Biochemist: The target is a Roadblock/LAMTOR2 domain-containing protein from Thiothrix: MLTQQTIQHFVSNLQHQVPFVENLQMMTTDGLSLHVDHHHAHEDTVSALTAMLYSAAQNLTKYLGAEMPQGMIICSGKEHTYAIARVNDDCVMGFQVPVQLSTPQALQTVCDFIDANEHQLRVTH

The starting design is a 67-residue minibinder: MTLREFLRALRAILYELFGELGPVIIVYPAPGKPPQELRIDPSQDEDAQVAVVEAELARFAAERRRQ

This is the structural model for those sequences.
Amino acid sequence: MLTQQTIQHFVSNLQHQVPFVENLQMMTTDGLSLHVDHHHAHEDTVSALTAMLYSAAQNLTKYLGAEMPQGMIICSGKEHTYAIARVNDDCVMGFQVPVQLSTPQALQTVCDFIDANEHQLRVTH
Amino acid sequence: MTLREFLRALRAILYELFGELGPVIIVYPAPGKPPQELRIDPSQDEDAQVAVVEAELARFAAERRRQ
């Protein structure tokens, strides 16, 4: 069952094991916010736009018979990159990675955590 | 959605989020291999970027057929 307590547990474990993740937001694929590290005036806009980016990428490549995107990297800003990781069929997360780190490797580390721990969020199908 | 519609949406979203355009990488899993990366640069001319991305998508499709 997906509850705020379950989401908090999942995010807490992620941040403990992957401490370079900053300003994490988790949202549904429809753009509804599920978690925000630091509340701010634009958090709902960030959630909506992040979900739109992921959905667009998924739609772009479905005609190739490709698997769903694992994530996206946006190379913008001077101190951080922005990354999007697929959590499951229902939600994604967006987070910042310091530019000193390899963002592709950072995203892979997050995706590996998700694959090992996504069952904590599972809604029975 | 068409590739042109995607590129225009991408530009609009990036401006809203960051106030600037930068490269975007879409990452696809590849079982037993390193993930495949599709690089998009929305700051480039739209017609040029359409051509580059179409070539990349065709290459991905051809590589998947050869497995």
């Amino acid at each position: 069952m997906l509850t705020q307590q379950t989401i908090q547990h999942f995010v807490s474990n992620l941040q403990h094991q992957v401490p370079f993740v900053e300003n994490l937001q988790m949202m549904t694929t429809d753009g509804l916010s599920l978690h925000v590290d630091h509340h701010h005036a634009h958090e709902d806009t960030v959630s909506a736009l992040t979900a739109m980016l992921y959905s667009a990428a998924q739609n772009l490549t479905k005609y190739l018979g490709a698997e769903m995107p694992q994530g996206m990297i946006i190379c913008s800003g001077k101190e951080h990159t922005y990354a999007i990781a697929r959590v499951n069929d229902d939600c994604v997360m967006g987070f910042q990675v310091p530019v000193q780190l390899s963002t592709p490797q950072a995203l892979q580390t997050v995706c590996d955590f998700i694959d090992a721990n996504e069952h904590q969020l599972r809604v029975t199908h | 959605m068409t590739l042109r519609e995607f590129l225009r949406a991408l530009r609009a979203i990036l401006y809203e989020l960051f106030g600037e355009l930068g490269p975007v990488i879409i990452v696809y899993p590849a079982p037993g291999k390193p993930p495949q990366e599709l690089r998009i640069d929305p700051s480039q001319d739209e017609d040029a970027q359409v051509a580059v991305v179409e070539a990349e998508l065709a290459r991905f499709a051809a590589e998947r057929r050869r497995q």

How does it sit?

Structural biologist: Its first helix lies against a largely hydrophobic patch including target L49, L53 and L60. Its first strand pairs with the target's backbone from Q70 to C75, and its second helix reaches target L64. These structures are computed, and every verdict on binding comes from a prediction rather than a measurement.

Biochemist: What does the binder mutation V24L do?

Structural biologist: V24, in the first strand, grazes target M72, I73 and I74. The mutant scores far below the start. Leucine brushes target I74 and C75, and the binder shifts, rearranging its first helix's contacts. Valine, small and beta-branched, may fit this strand better.

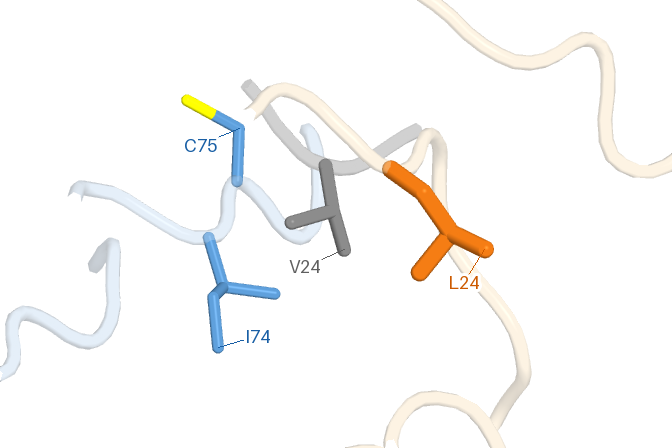
V24L near target I74 and C75, with the old side chain overlaid in gray, the new in orange and target residues in blue. Dashes in these pictures mark polar contacts in a single prediction; the text goes by what most predictions agree on, which may be fewer bonds.

Biochemist: And V24F?

Structural biologist: Replacing the same lightly engaged valine is predicted to be very damaging. The ring only skims target I74 and C75, while binder P23 stops resting against target C75. The bulk probably disturbs the neighbouring loop.

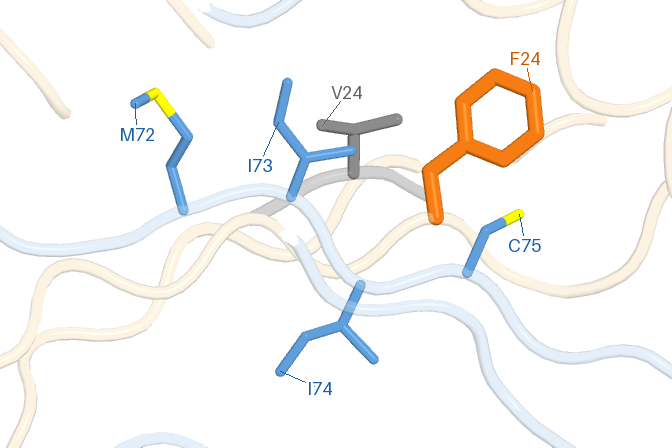
V24F with target M72, I73, I74 and C75.

Biochemist: What about V27N, farther along that strand?

Structural biologist: V27 makes backbone hydrogen bonds with target Q70 and G71 and nestles against target G71 and L107. Asparagine is inferior by the score. The bonds survive but the packing goes, suggesting that a polar amide suits this nonpolar spot poorly.

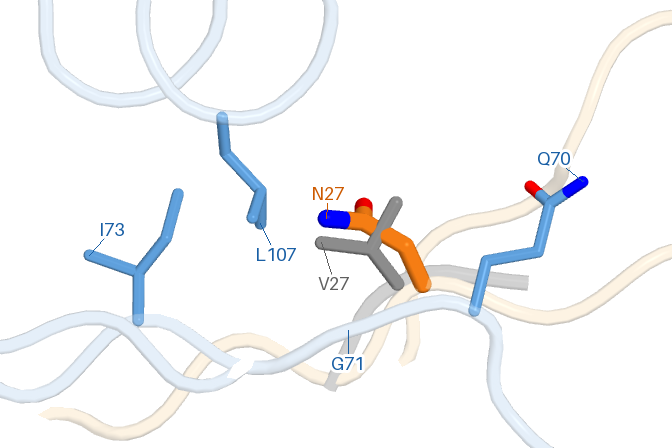
V27N with target Q70, G71, I73 and L107.

Biochemist: How does A61L fare?

Structural biologist: A61, in the second helix, just reaches target L64. The mutant falls far below the parent sequence. Leucine adds no real contact, and binder I26 loses target A57, but that hardly explains so large a drop.

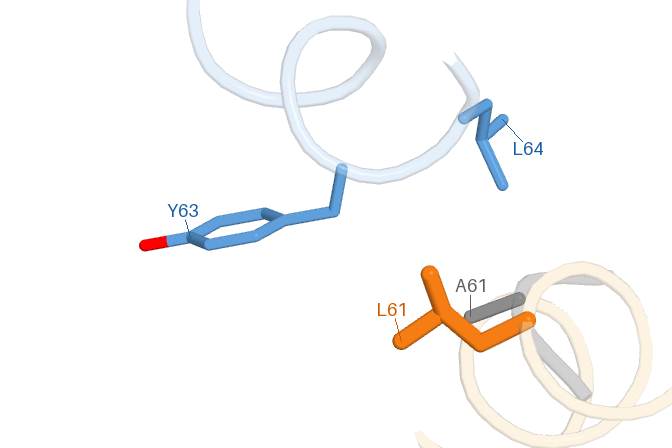
A61L beside target Y63 and L64.

Biochemist: And E16L?

Structural biologist: E16, in the first helix, leans on target L49. This mutation is predicted to be severely damaging. Leucine meets target H42 and T45 instead. Losing the charge or the original contact could be responsible.

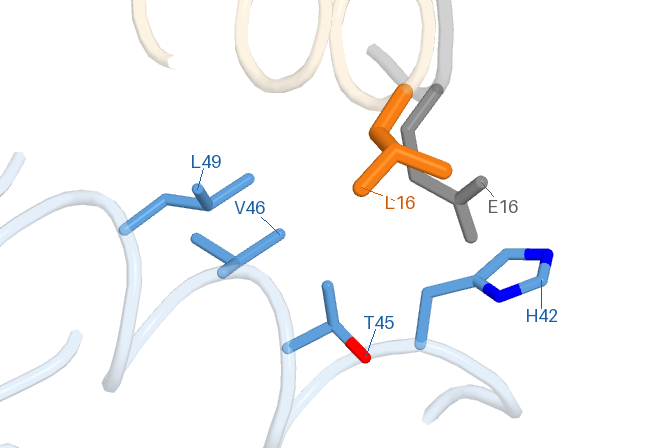
E16L with target H42, T45, V46 and L49.

Biochemist: What happens with V27I?

Structural biologist: This enlarges the valine lying against target G71 and L107, and it scores below the parent sequence. Isoleucine keeps the backbone bonds but lies against target Q70 and I73. Like asparagine, it gives up valine's packing partners, so that particular fit seems to matter.

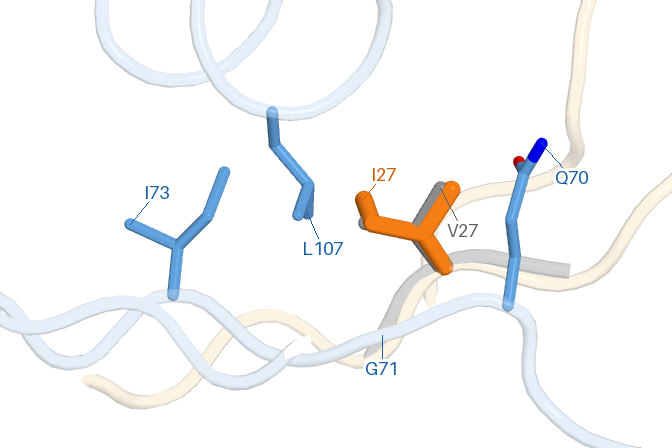
V27I with target Q70, G71, I73 and L107.

Biochemist: And F6I?

Structural biologist: F6, in the first helix, rests on target A56 and L60. The mutant is superior by the score and becomes the parent sequence. Isoleucine retains both contacts and adds target N59. A smaller aliphatic group may settle against this target helix more easily than a ring.

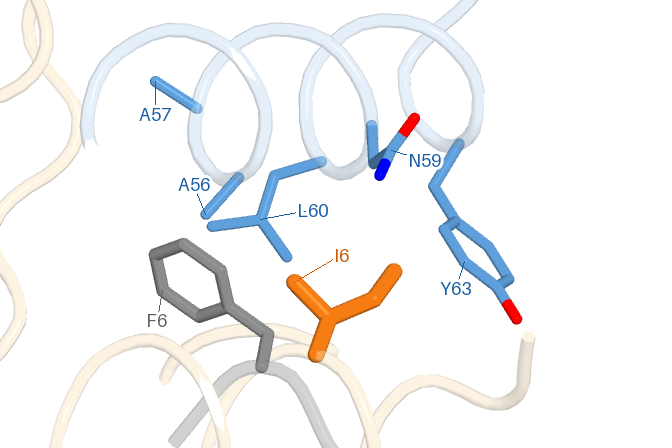
F6I with target A56, N59 and L60.

Biochemist: What about I13L, in the same helix?

Structural biologist: I13 sits against target L49, M52 and L53. Leucine scores far below it. The new side chain leaves target M52 and reaches target V46 and Y82 as the binder shifts. Since the two residues are isomers, branching is the likely issue.

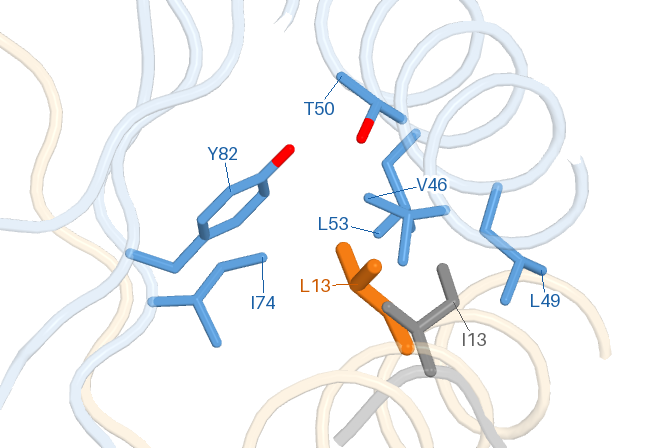
I13L with target V46, L49, L53 and Y82.

Biochemist: And I25V?

Structural biologist: I25, in the first strand, pairs with target I73 through backbone hydrogen bonding. Valine is predicted to be tolerated, though it is not carried forward. The pairing persists, presumably because it doesn't depend on the missing methyl group.

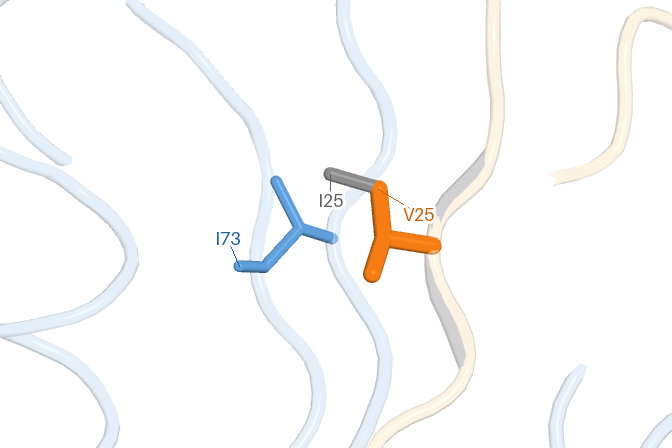
I25V opposite target I73.

Biochemist: What does E20L do?

Structural biologist: E20, in the loop before that strand, touches target S76 and hydrogen-bonds to the backbone of target G77. The score is essentially unchanged, so the parent sequence stays. Leucine keeps only the contact with target S76, suggesting the bond is dispensable.

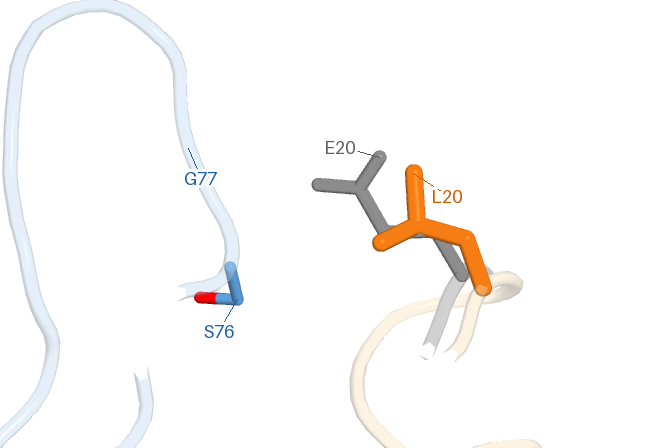
E20L beside target S76 and G77.

Biochemist: And M1A?

Structural biologist: The backbone of the binder's M1 hydrogen-bonds to target Y63. The mutant scores about level with the parent sequence and is set aside. Alanine has no lasting target contact, so this terminus probably contributes little.

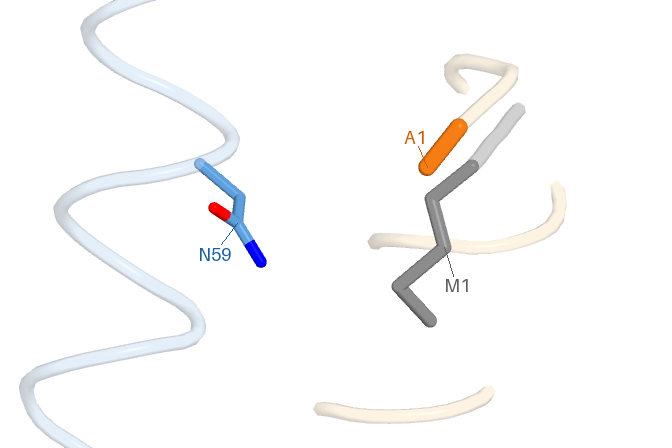
M1A with target N59.

Biochemist: What about V24F with I6 now in the binder?

Structural biologist: The valine still only grazes target M72, I73 and I74. Phenylalanine is again inferior by the score. It now presses against target M72 and I74, but binder E20 loses its bond to target G77, and binder P23 its packing against target C75. The added contact appears to cost the loop its fit.

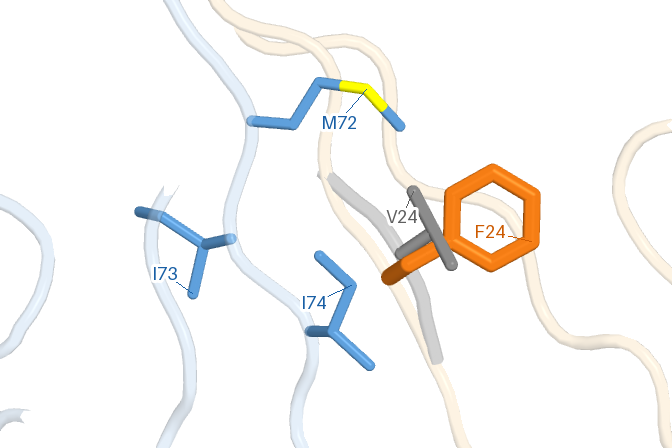
V24F with target M72, I73 and I74.

Biochemist: How does E20N fare?

Structural biologist: It replaces the glutamate that contacts target S76 and G77. The mutation is predicted to be tolerated, but is not kept. Asparagine touches target S76 and bonds to that residue's backbone instead. As with leucine, the negative charge seems unnecessary.

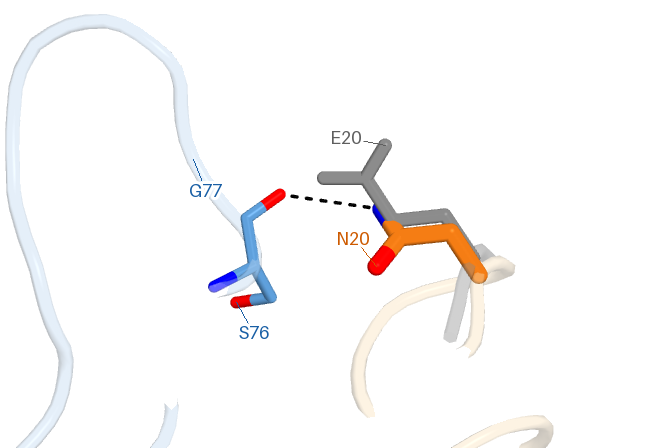
E20N beside target S76 and G77.

Biochemist: And G22P, in the same loop?

Structural biologist: G22 makes only glancing contact with target C75 and S76. Proline is predicted to be advantageous and joins the parent sequence. Its ring rests against target I74 and S76, although binder E20 loses its contacts. Proline likely adds nonpolar surface while stiffening the approach to the strand.

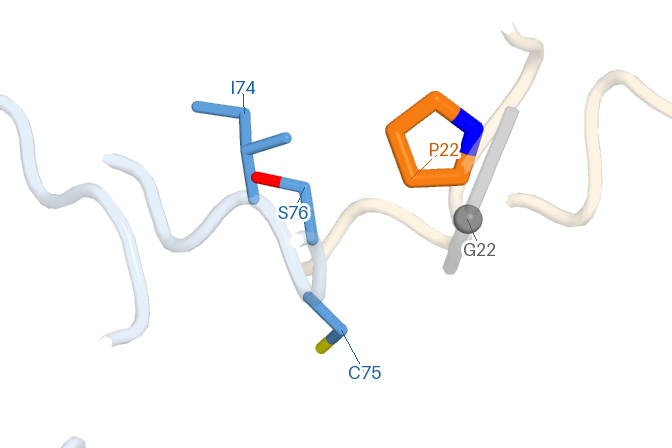
G22P with target I74, C75 and S76.

Biochemist: What happens with L57K?

Structural biologist: L57, in the second helix, lies against target Y63 and L64. The mutant scores far above the parent sequence and replaces it. Lysine keeps both contacts and hydrogen-bonds to the backbone of target Y63. Its hydrocarbon stem probably stands in for leucine while its amine adds a polar anchor. Binder I25 also gains contact with target C75, and binder I26 with target L60.

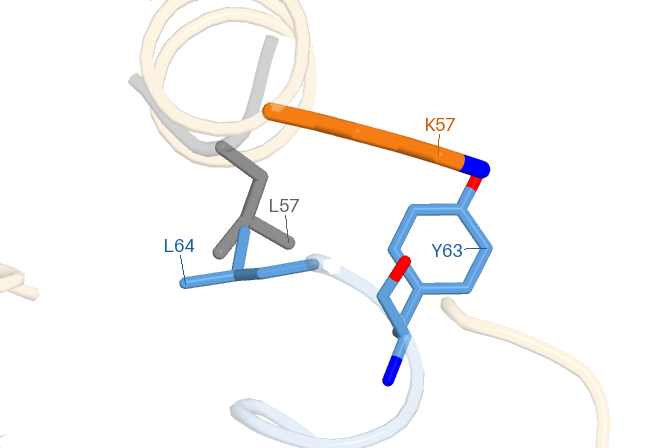
L57K beside target Y63 and L64.

Biochemist: And L17R?

Structural biologist: L17, in the first helix, covers target V46 and L49. The score hardly moves, and leucine stays. Arginine touches the same pair, presumably through the nonpolar part of its long side chain.

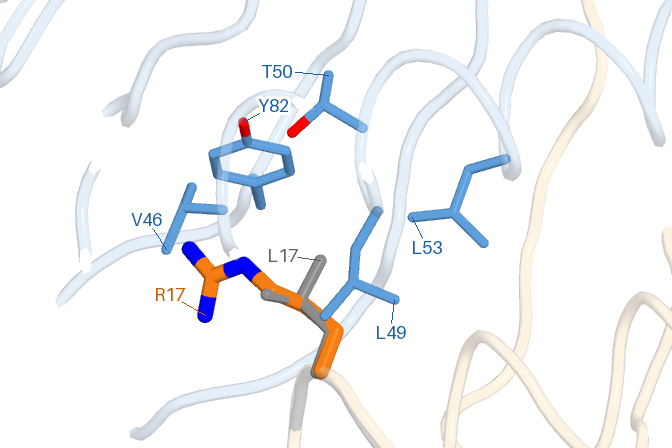
L17R with target V46, L49, T50, L53 and Y82.

Biochemist: What about I25F?

Structural biologist: I25 now touches target C75 as well as pairing with target I73. Phenylalanine scores about the same and is not adopted. It preserves both interactions, although binder P23 and L38 lose some packing. As with valine, the backbone seems to matter more than side-chain size.

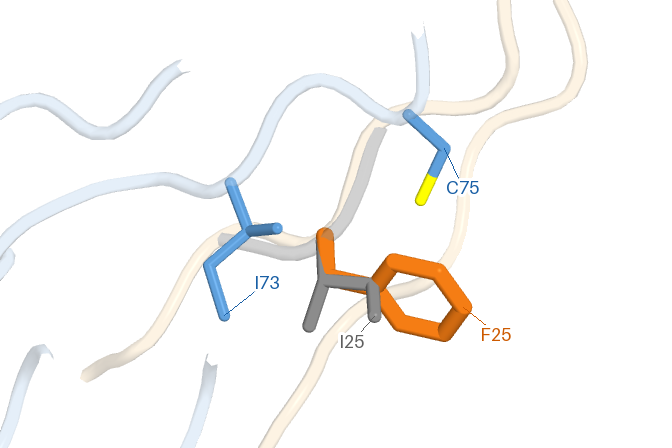
I25F with target I73 and C75.

Biochemist: And Y28H?

Structural biologist: Y28, at the end of the first strand, lies against target T61, L64 and A66. Histidine is predicted to be damaging. It hydrogen-bonds to target T61 and touches target P69, but loses the other two partners, and binder P29 parts from target E67. The smaller, more polar ring probably covers this patch less well.

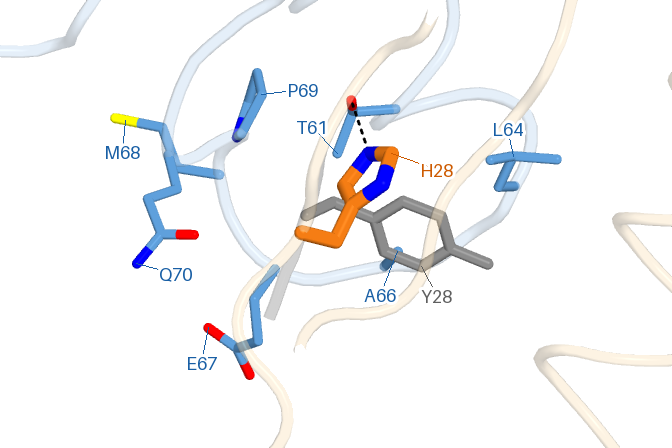
Y28H with target T61, L64, A66, E67 and P69.

Biochemist: Which design ranks highest overall?

Structural biologist: The one carrying F6I, G22P and L57K, which scores far above the start and has a confidently predicted interface: MTLREILRALRAILYELFGELPPVIIVYPAPGKPPQELRIDPSQDEDAQVAVVEAEKARFAAERRRQ

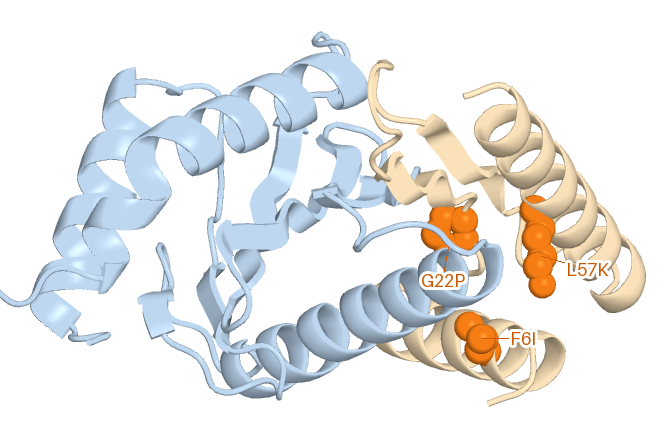
The final complex, with the target pale blue, the binder pale orange and the side chains from F6I, G22P and L57K as orange spheres.

Biochemist: So what does this target want from a binder?

Structural biologist: The predictions favor backbone pairing from binder P23, I25 and V27 to the target's Q70 to C75 stretch, preceded by proline at binder position 22. They favor a hydrophobic first-helix face, with isoleucine at 6 against target N59 and L60, and at 13 against target L49, M52 and L53. Around target Y63 and L64, they prefer tyrosine's broad ring at binder position 28 and lysine at 57, which offers both packing and a hydrogen bond.

Binder positions 1, 17, 20 and 25 accept the substitutions tried. The predictions argue against bulkier residues in place of binder V24 or A61, a polar or larger replacement for V27, histidine at 28, and leucine at 13 or 16. Extra hydrophobic bulk alone is not rewarded, and side-chain shape appears to matter as much as chemistry.